Minibinder variants against a bacterial phosphotransferase IIA component

The target is the putative lichenan-specific phosphotransferase enzyme IIA component from bacteria.

Target sequence: MIKMTEEMEMICFQLIANSGAAKSAYLEALELAKTGQKQAAQAKLDEAEECFVLAHQVHSELIQKEASGQQTPVSLLLMHAEDQMASVEVVQLLVRELMAVHQAK

Starting minibinder: GIIEQIFIAVGQIFATHDDIFYLFYQIQQAQEEAEKGGKKAAKKAKELEKEIDRLRKKAGELLQLLEKLLKQAKKDGSLANFVFNN

Structure prediction before any mutation:
Amino acid sequence: MIKMTEEMEMICFQLIANSGAAKSAYLEALELAKTGQKQAAQAKLDEAEECFVLAHQVHSELIQKEASGQQTPVSLLLMHAEDQMASVEVVQLLVRELMAVHQAK
Amino acid sequence: GIIEQIFIAVGQIFATHDDIFYLFYQIQQAQEEAEKGGKKAAKKAKELEKEIDRLRKKAGELLQLLEKLLKQAKKDGSLANFVFNN
């Protein structure tokens, strides 16, 4: 069984933290847009996008390690990190388009 | 209609992700058997890694579809209608 290294654990924690922060900021941005607070909504959206970019960069590092032939250890921590990345990608798309609907109103 | 297609695409993205999780579980089982000297299990683990790559590509295609559907629904007004009338 391949054990998770400290480096891999840190990558997973960074992925979880950045994806979680992005999702929270995206949902907050949507709420601000719903109440007509356009500038605050945009500022929160920019914050969410920064967290999303960091999460995506960390996730790309995992994919590159797999492509280079390094075996990725399977663990509950890695599974949780992958789940968080999948969910933040869906949330990002939904929030951006729903914000546009509310801000055009 | 397009709103139904959006819900289906979201469901397909999460269903594909569930399939990827199950494959990671199967890879763990195959790796444990390969450590016991199972040559067939080692080949199976490699095949499962290729299937994960395929499913990740599928999930990416579904995300592109979801984006297209959302932008189309925004453009034709059906997204706003759904948001404000449902």
């Amino acid at each position: 069984m391949i054990k998770m290294t400290e480096e891999m654990e840190m990558i997973c924690f960074q992925l979880i933290a950045n994806s979680g922060a992005a999702k929270s900021a995206y949902l907050e941005a949507l709420e601000l847009a719903k109440t007509g607070q356009k500038q605050a909504a945009q500022a929160k959206l920019d914050e969410a996008e920064e967290c999303f970019v960091l999460a995506h960069q960390v996730h790309s590092e995992l994919i590159q390690k797999e492509a280079s032939g390094q075996q990725t250890p399977v663990s509950l921590l890695l599974m949780h990190a992958e789940d968080q990345m999948a969910s933040v990608e869906v949330v990002q798309l939904l929030v951006r388009e729903l914000m546009a609907v509310h801000q055009a109103k | 209609g397009i709103i139904e297609q959006i819900f289906i695409a979201v469901g397909q993205i999460f269903a594909t992700h569930d399939d990827i999780f199950y494959l990671f579980y199967q890879i763990q089982q195959a790796q444990e058997e390969a450590e016991k000297g199972g040559k067939k299990a080692a080949k199976k683990a490699k095949e499962l890694e290729k299937e994960i790559d395929r499913l990740r590509k599928k999930a990416g295609e579904l995300l592109q579809l979801l984006e297209k559907l959302l932008k189309q629904a925004k453009k034709d007004g059906s997204l706003a209608n759904f948001v404000f009338n449902n």

Every structure and binding outcome described here is a computational prediction, not a measurement.

Round 1 makes R56→F in the binder's second helix, where the arginine forms salt bridges with target E66 and E82. The variant ranks lower than the starting design, which remains the baseline. It cannot be placed reliably on the target, plausibly because phenylalanine offers these carboxylates neither a charge nor a hydrogen bond.

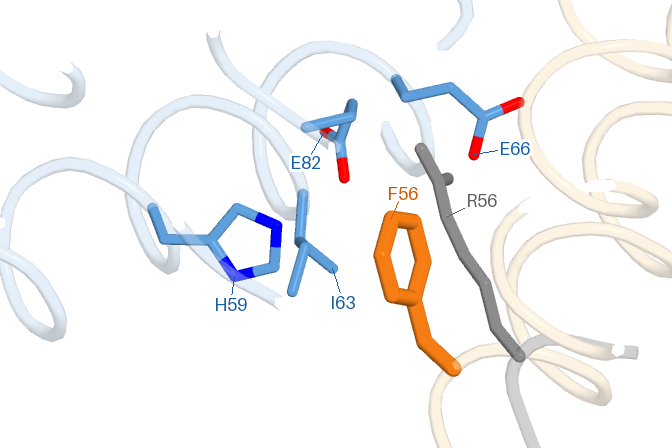
R56→F, with the old side chain in gray, the new one in orange, and target H59, I63, E66 and E82 in blue. Here and below, any dashes link polar atoms that lie close in one sampled model; the text follows the consensus of the predictions, so the two can differ.

Round 2 tries E35→Q at a first-helix position with no consistent target contact. Predicted affinity is about the same, and the baseline stays. The glutamine hydrogen-bonds to the backbone of target M1, and binder Q31 meets target I2, but binder L63 loses target L93. These changes may cancel out.

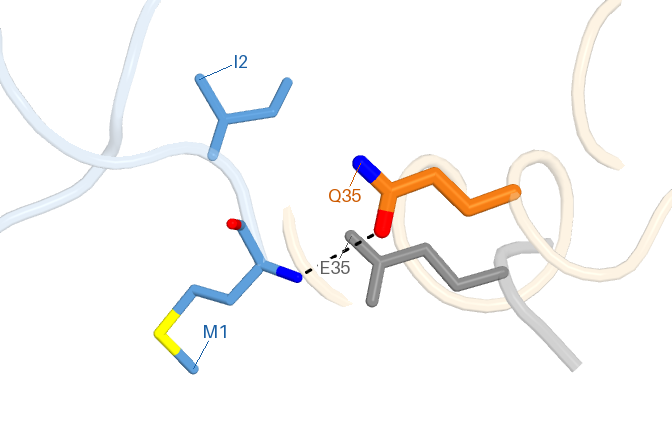
E35→Q beside target M1 and I2.

Round 3 combines Q28→M + L66→I + K74→E. Binder Q28 lies against target V74, binder L66 against target L93, and binder K74 forms a salt bridge with target E97. The result is a poorer predicted binder with no dependable binding geometry. Placing an acid near target E97 is a possible cause, though the replacements are not tested separately.

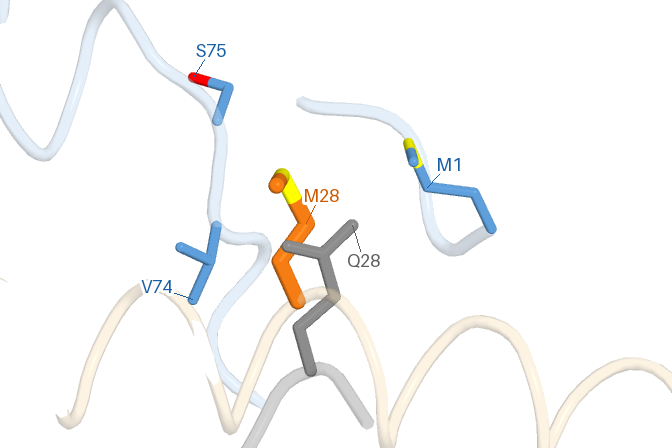
Q28→M with target M1, V74 and S75.

Round 4 makes R56→Y, again replacing the partner of target E66 and E82. This is predicted to be harmless but no improvement, so it is not kept. The tyrosine hydrogen-bonds to target E82, and binder F21 gains contact with target V74. The contrast with phenylalanine suggests that a hydroxyl reaching the carboxylate can stand in for the positive charge.

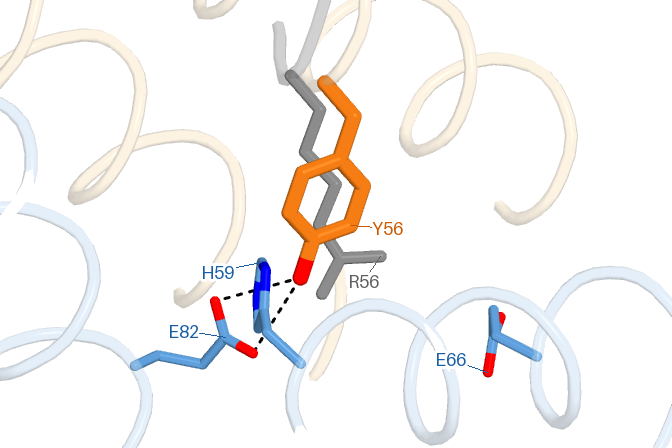
R56→Y near target H59, E66 and E82.

In round 5, Y25→F alters a first-helix residue that has no regular partner on the target. The variant ranks level with the baseline and is set aside. The phenylalanine finds no partner either, so the hydroxyl appears unimportant here.

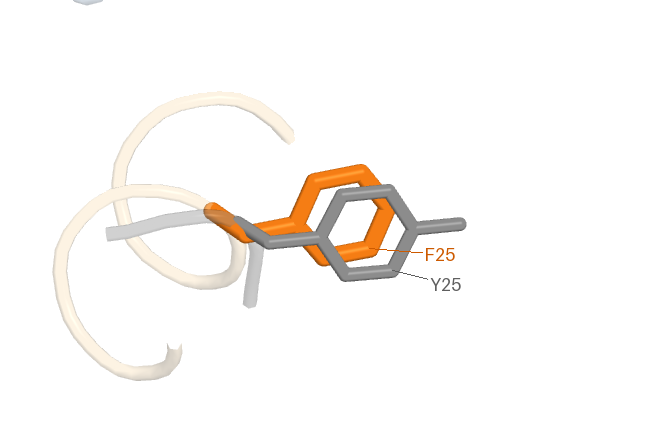
Y25→F, with no target residue near enough to draw.

Round 6 applies E32→L + K71→H + L79→K. Binder E32 grazes target M1, binder K71 rests on target E97, and L79, in the binder's third helix, sits against target E97, L98 and V101. Predicted affinity falls sharply, and the complex has no well-defined arrangement. A lysine facing leucine and valine is a likely liability, although the other replacements may contribute.

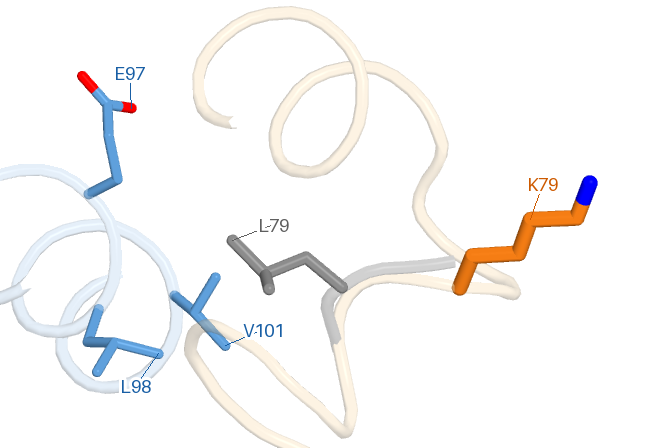
L79→K, overlaid on the baseline's pose, with target E97, L98 and V101.

Round 7 makes E49→L in the second helix, where the glutamate has no lasting target contact. The variant ranks higher and becomes the baseline. The leucine only brushes target E66 and T72, but binder F24 now meets target L78 and E82, and binder I27 meets target V74. Removing a negative charge near target E66 may let this region settle closer.

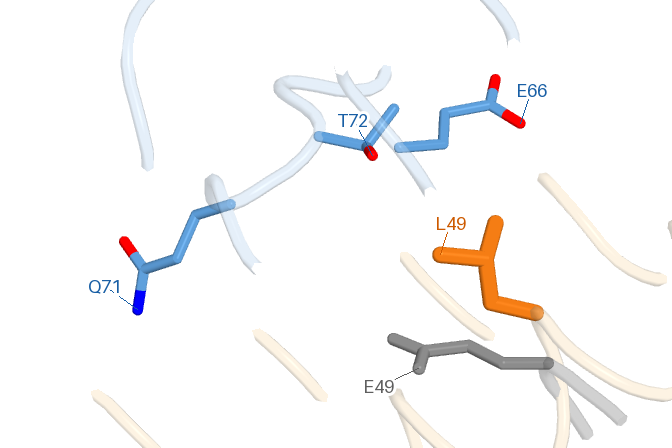
E49→L with target E66, Q71 and T72.

Round 8 tests R56→E, where the arginine touches target I63 and pairs with target E66 and E82. The replacement is expected to reduce affinity and is dropped. The glutamate still touches target I63 but sits close to target E82, which probably repels it. Binder F24 gains target E66, while binder I27 leaves target V74, and binder Q28 and Q31 lose hydrogen bonds to the target backbone.

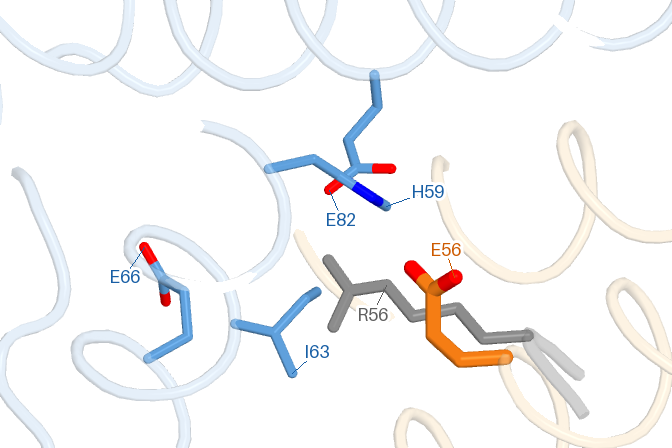
R56→E among target H59, I63, E66 and E82.

Round 9 tries Q31→T + R56→H. Binder Q31 contacts target I2 and hydrogen-bonds to the backbone of target T72, while binder R56 bridges target E66 and E82. The variant ranks far lower, and its placement is uncertain. Both new side chains are shorter and may fail to reach those partners.

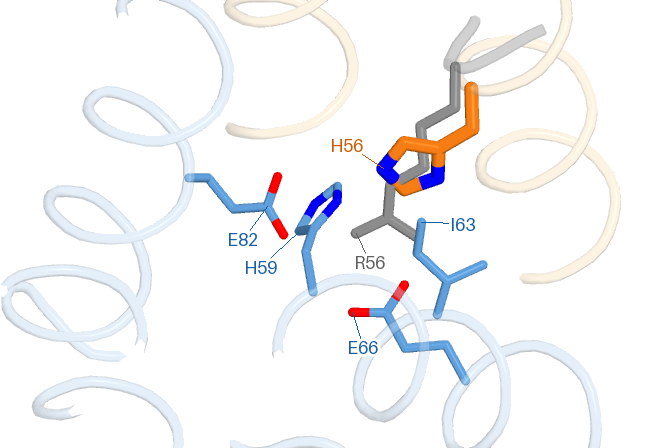
R56→H with target H59, I63, E66 and E82.

In round 10, F84→P replaces a third-helix ring that lies against target V101, H102 and K105. This is predicted to be very harmful, and no credible bound arrangement emerges. Proline removes the broad aromatic surface and may also distort the helix.

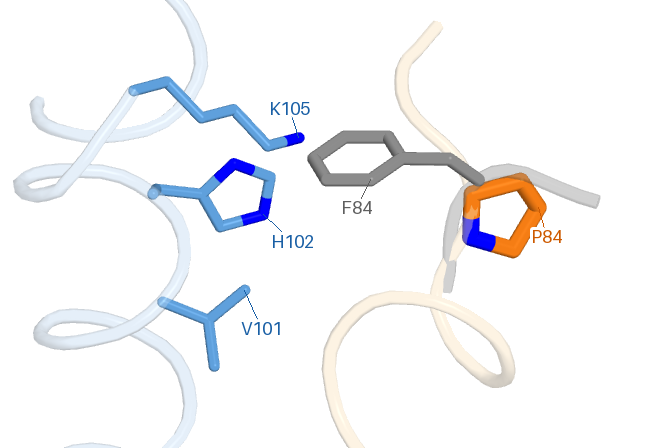
F84→P beside target V101, H102 and K105.

Round 11 makes F21→M in the first helix, where the ring rests on target M79. Predicted affinity rises greatly, and the replacement joins L49 in the baseline. The methionine touches both target M79 and E82. A flexible chain may fit here better than a rigid ring, but the small change in contacts does not explain so large a gain.

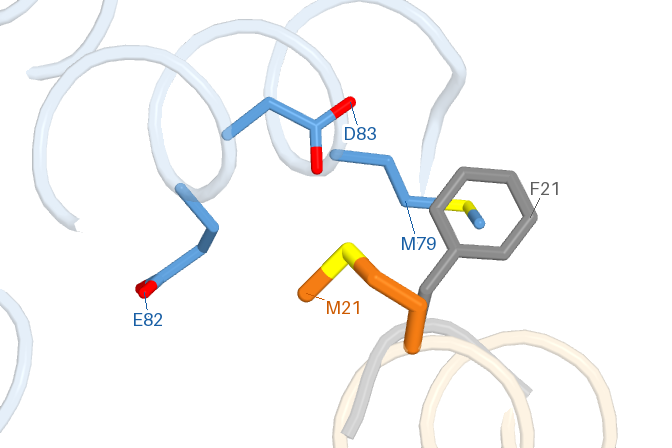
F21→M with target M79, E82 and D83.

Round 12 combines F24→R + A59→F. Binder F24 lies against target V74, L78 and E82, whereas binder A59 has no persistent contact. The pair gives a better predicted binder and is carried forward. The arginine forms a salt bridge with target E66 and hydrogen-bonds to target T72, while the new phenylalanine and binder F14 both meet target A86. Some contacts lapse, including that of binder M21 with target M79. Charge pairing, filling the space beside a small alanine, or both could account for the gain.

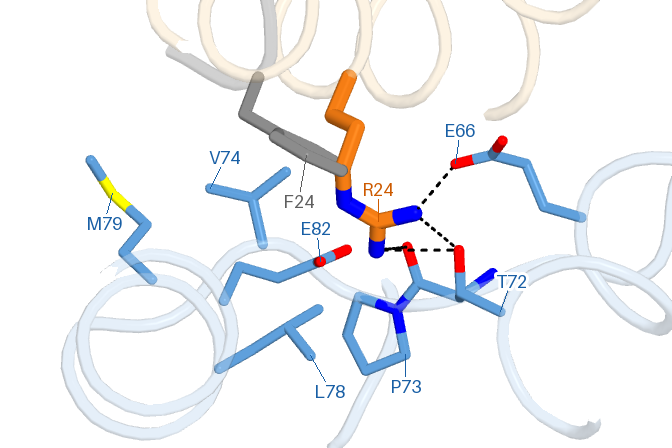
F24→R with target residues including E66, T72, V74, L78 and E82.

Round 13 applies L66→E + L79→A. The first leucine contacts target L93, and the second target E97, L98 and V101. This variant ranks far below the baseline and finds no settled position on the target. Both replacements remove nonpolar surface, which is the probable cost.

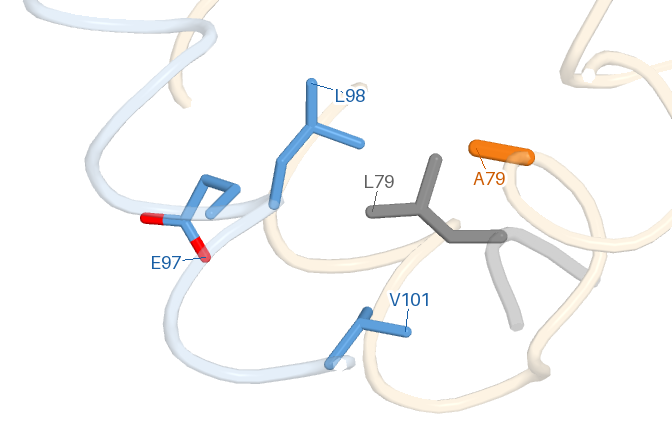
L79→A, overlaid on the baseline's pose, with target E97, L98 and V101.

Round 14 tests R56→F + E67→M. Binder R56 engages target I63, E66 and E82, and binder E67 leans on target L93. Predicted affinity falls, so neither is kept. The methionine retains target L93, but the phenylalanine retains only target I63. Binder R24 picks up a salt bridge to target E82, apparently too little to offset those lost at position 56.

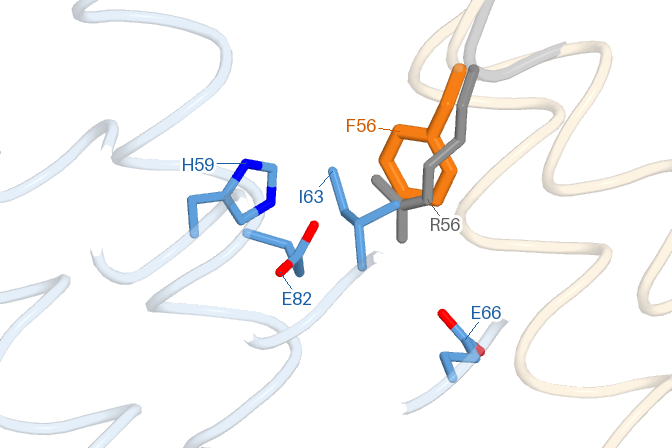
R56→F near target H59, I63, E66 and E82.

Round 15 makes I13→M + L66→E, at residues touching target V90 and L93 respectively. The pair is expected to reduce affinity greatly, and the baseline stands. Both contacts persist, so the contacts alone do not explain the result. Partly burying a glutamate against leucine may be costly, which would fit round 13, though neither round isolates that replacement.

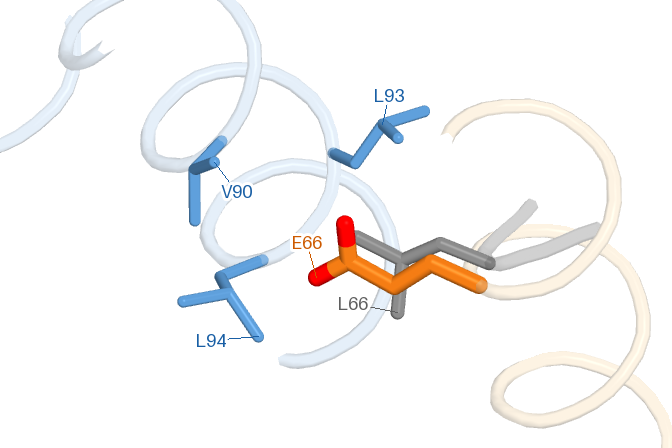
L66→E with target V90, L93 and L94.

Round 16 tries R24→L + R56→Q. Both arginines pair with target E66, with the first also bonding to target T72 and the second to target E82. The outcome is a much poorer predicted binder, which is not retained. The leucine only skims target E66 and V74, and the glutamine holds no stable contact. Leaving the acidic patch without either arginine is the likely reason.

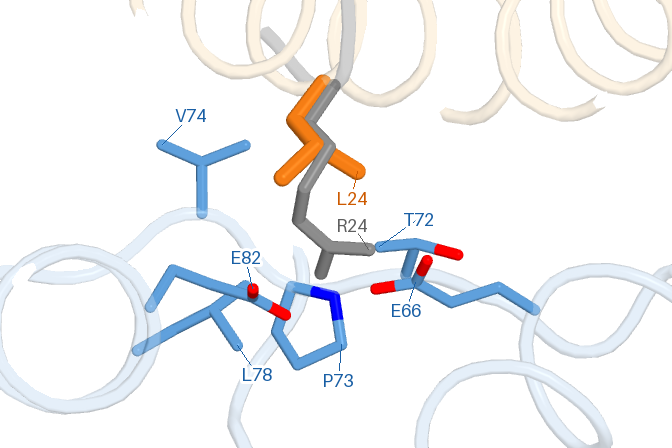
R24→L with target residues including E66, T72, V74 and E82.

Round 17 combines R24→M + I27→R + D53→M. Binder R24 bonds to target E66 and T72, while binder I27 and D53 have no consistent partners. The set is predicted to be helpful and becomes the baseline. Binder M24 rests on target T72, binder R27 hydrogen-bonds to the backbone of target G69 and Q70, and binder M53 covers target A67. No replacement can be credited alone, but arginine at 24 seems dispensable when binder R56 and these new contacts are present.

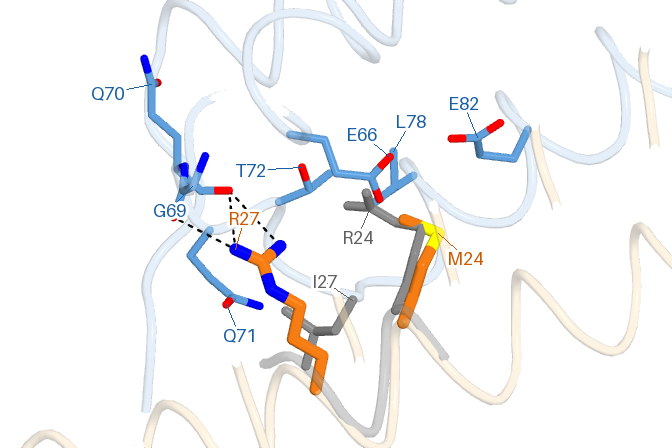
R24→M + I27→R with target residues including E66, G69, Q70 and T72.

The best design overall carries F21→M + F24→M + I27→R + E49→L + D53→M + A59→F and ranks far higher than the start, with a confidently predicted interface.

Its sequence: GIIEQIFIAVGQIFATHDDIMYLMYQRQQAQEEAEKGGKKAAKKAKELLKEIMRLRKKFGELLQLLEKLLKQAKKDGSLANFVFNN

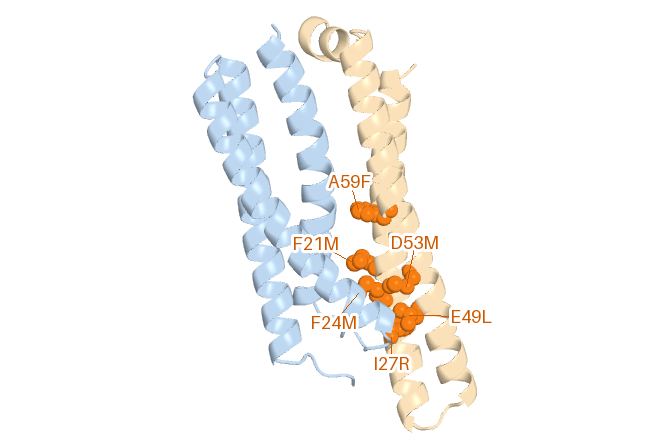
The whole final complex, with the target in pale blue, the binder in pale orange, and side chains that differ from the start as orange spheres.

The predictions favor a nonpolar binder face along the target's helical stretch from A86 to H102. Binder I13, F14 and F59 cover the region of target A86 and V90, binder L63, L66 and L70 gather around target L93, and binder L79 and F84 meet target V101, with binder K74 pairing with target E97 alongside. Variants that put a charge at binder position 66 or 79, alanine at 79 or proline at 84 all rank far lower, although only the proline is tested alone.

At target E66 and E82, the predictions favor a long hydrogen-bond donor at binder position 56. Arginine serves, and tyrosine matches it in the starting design, while phenylalanine and glutamate are best avoided. Nearby, they prefer methionine to phenylalanine at binder position 21 and leucine to glutamate at 49. As a group, binder M24, R27 and M53 also suit the target's A67 to T72 segment, offering flexible packing and hydrogen bonds to the loop backbone.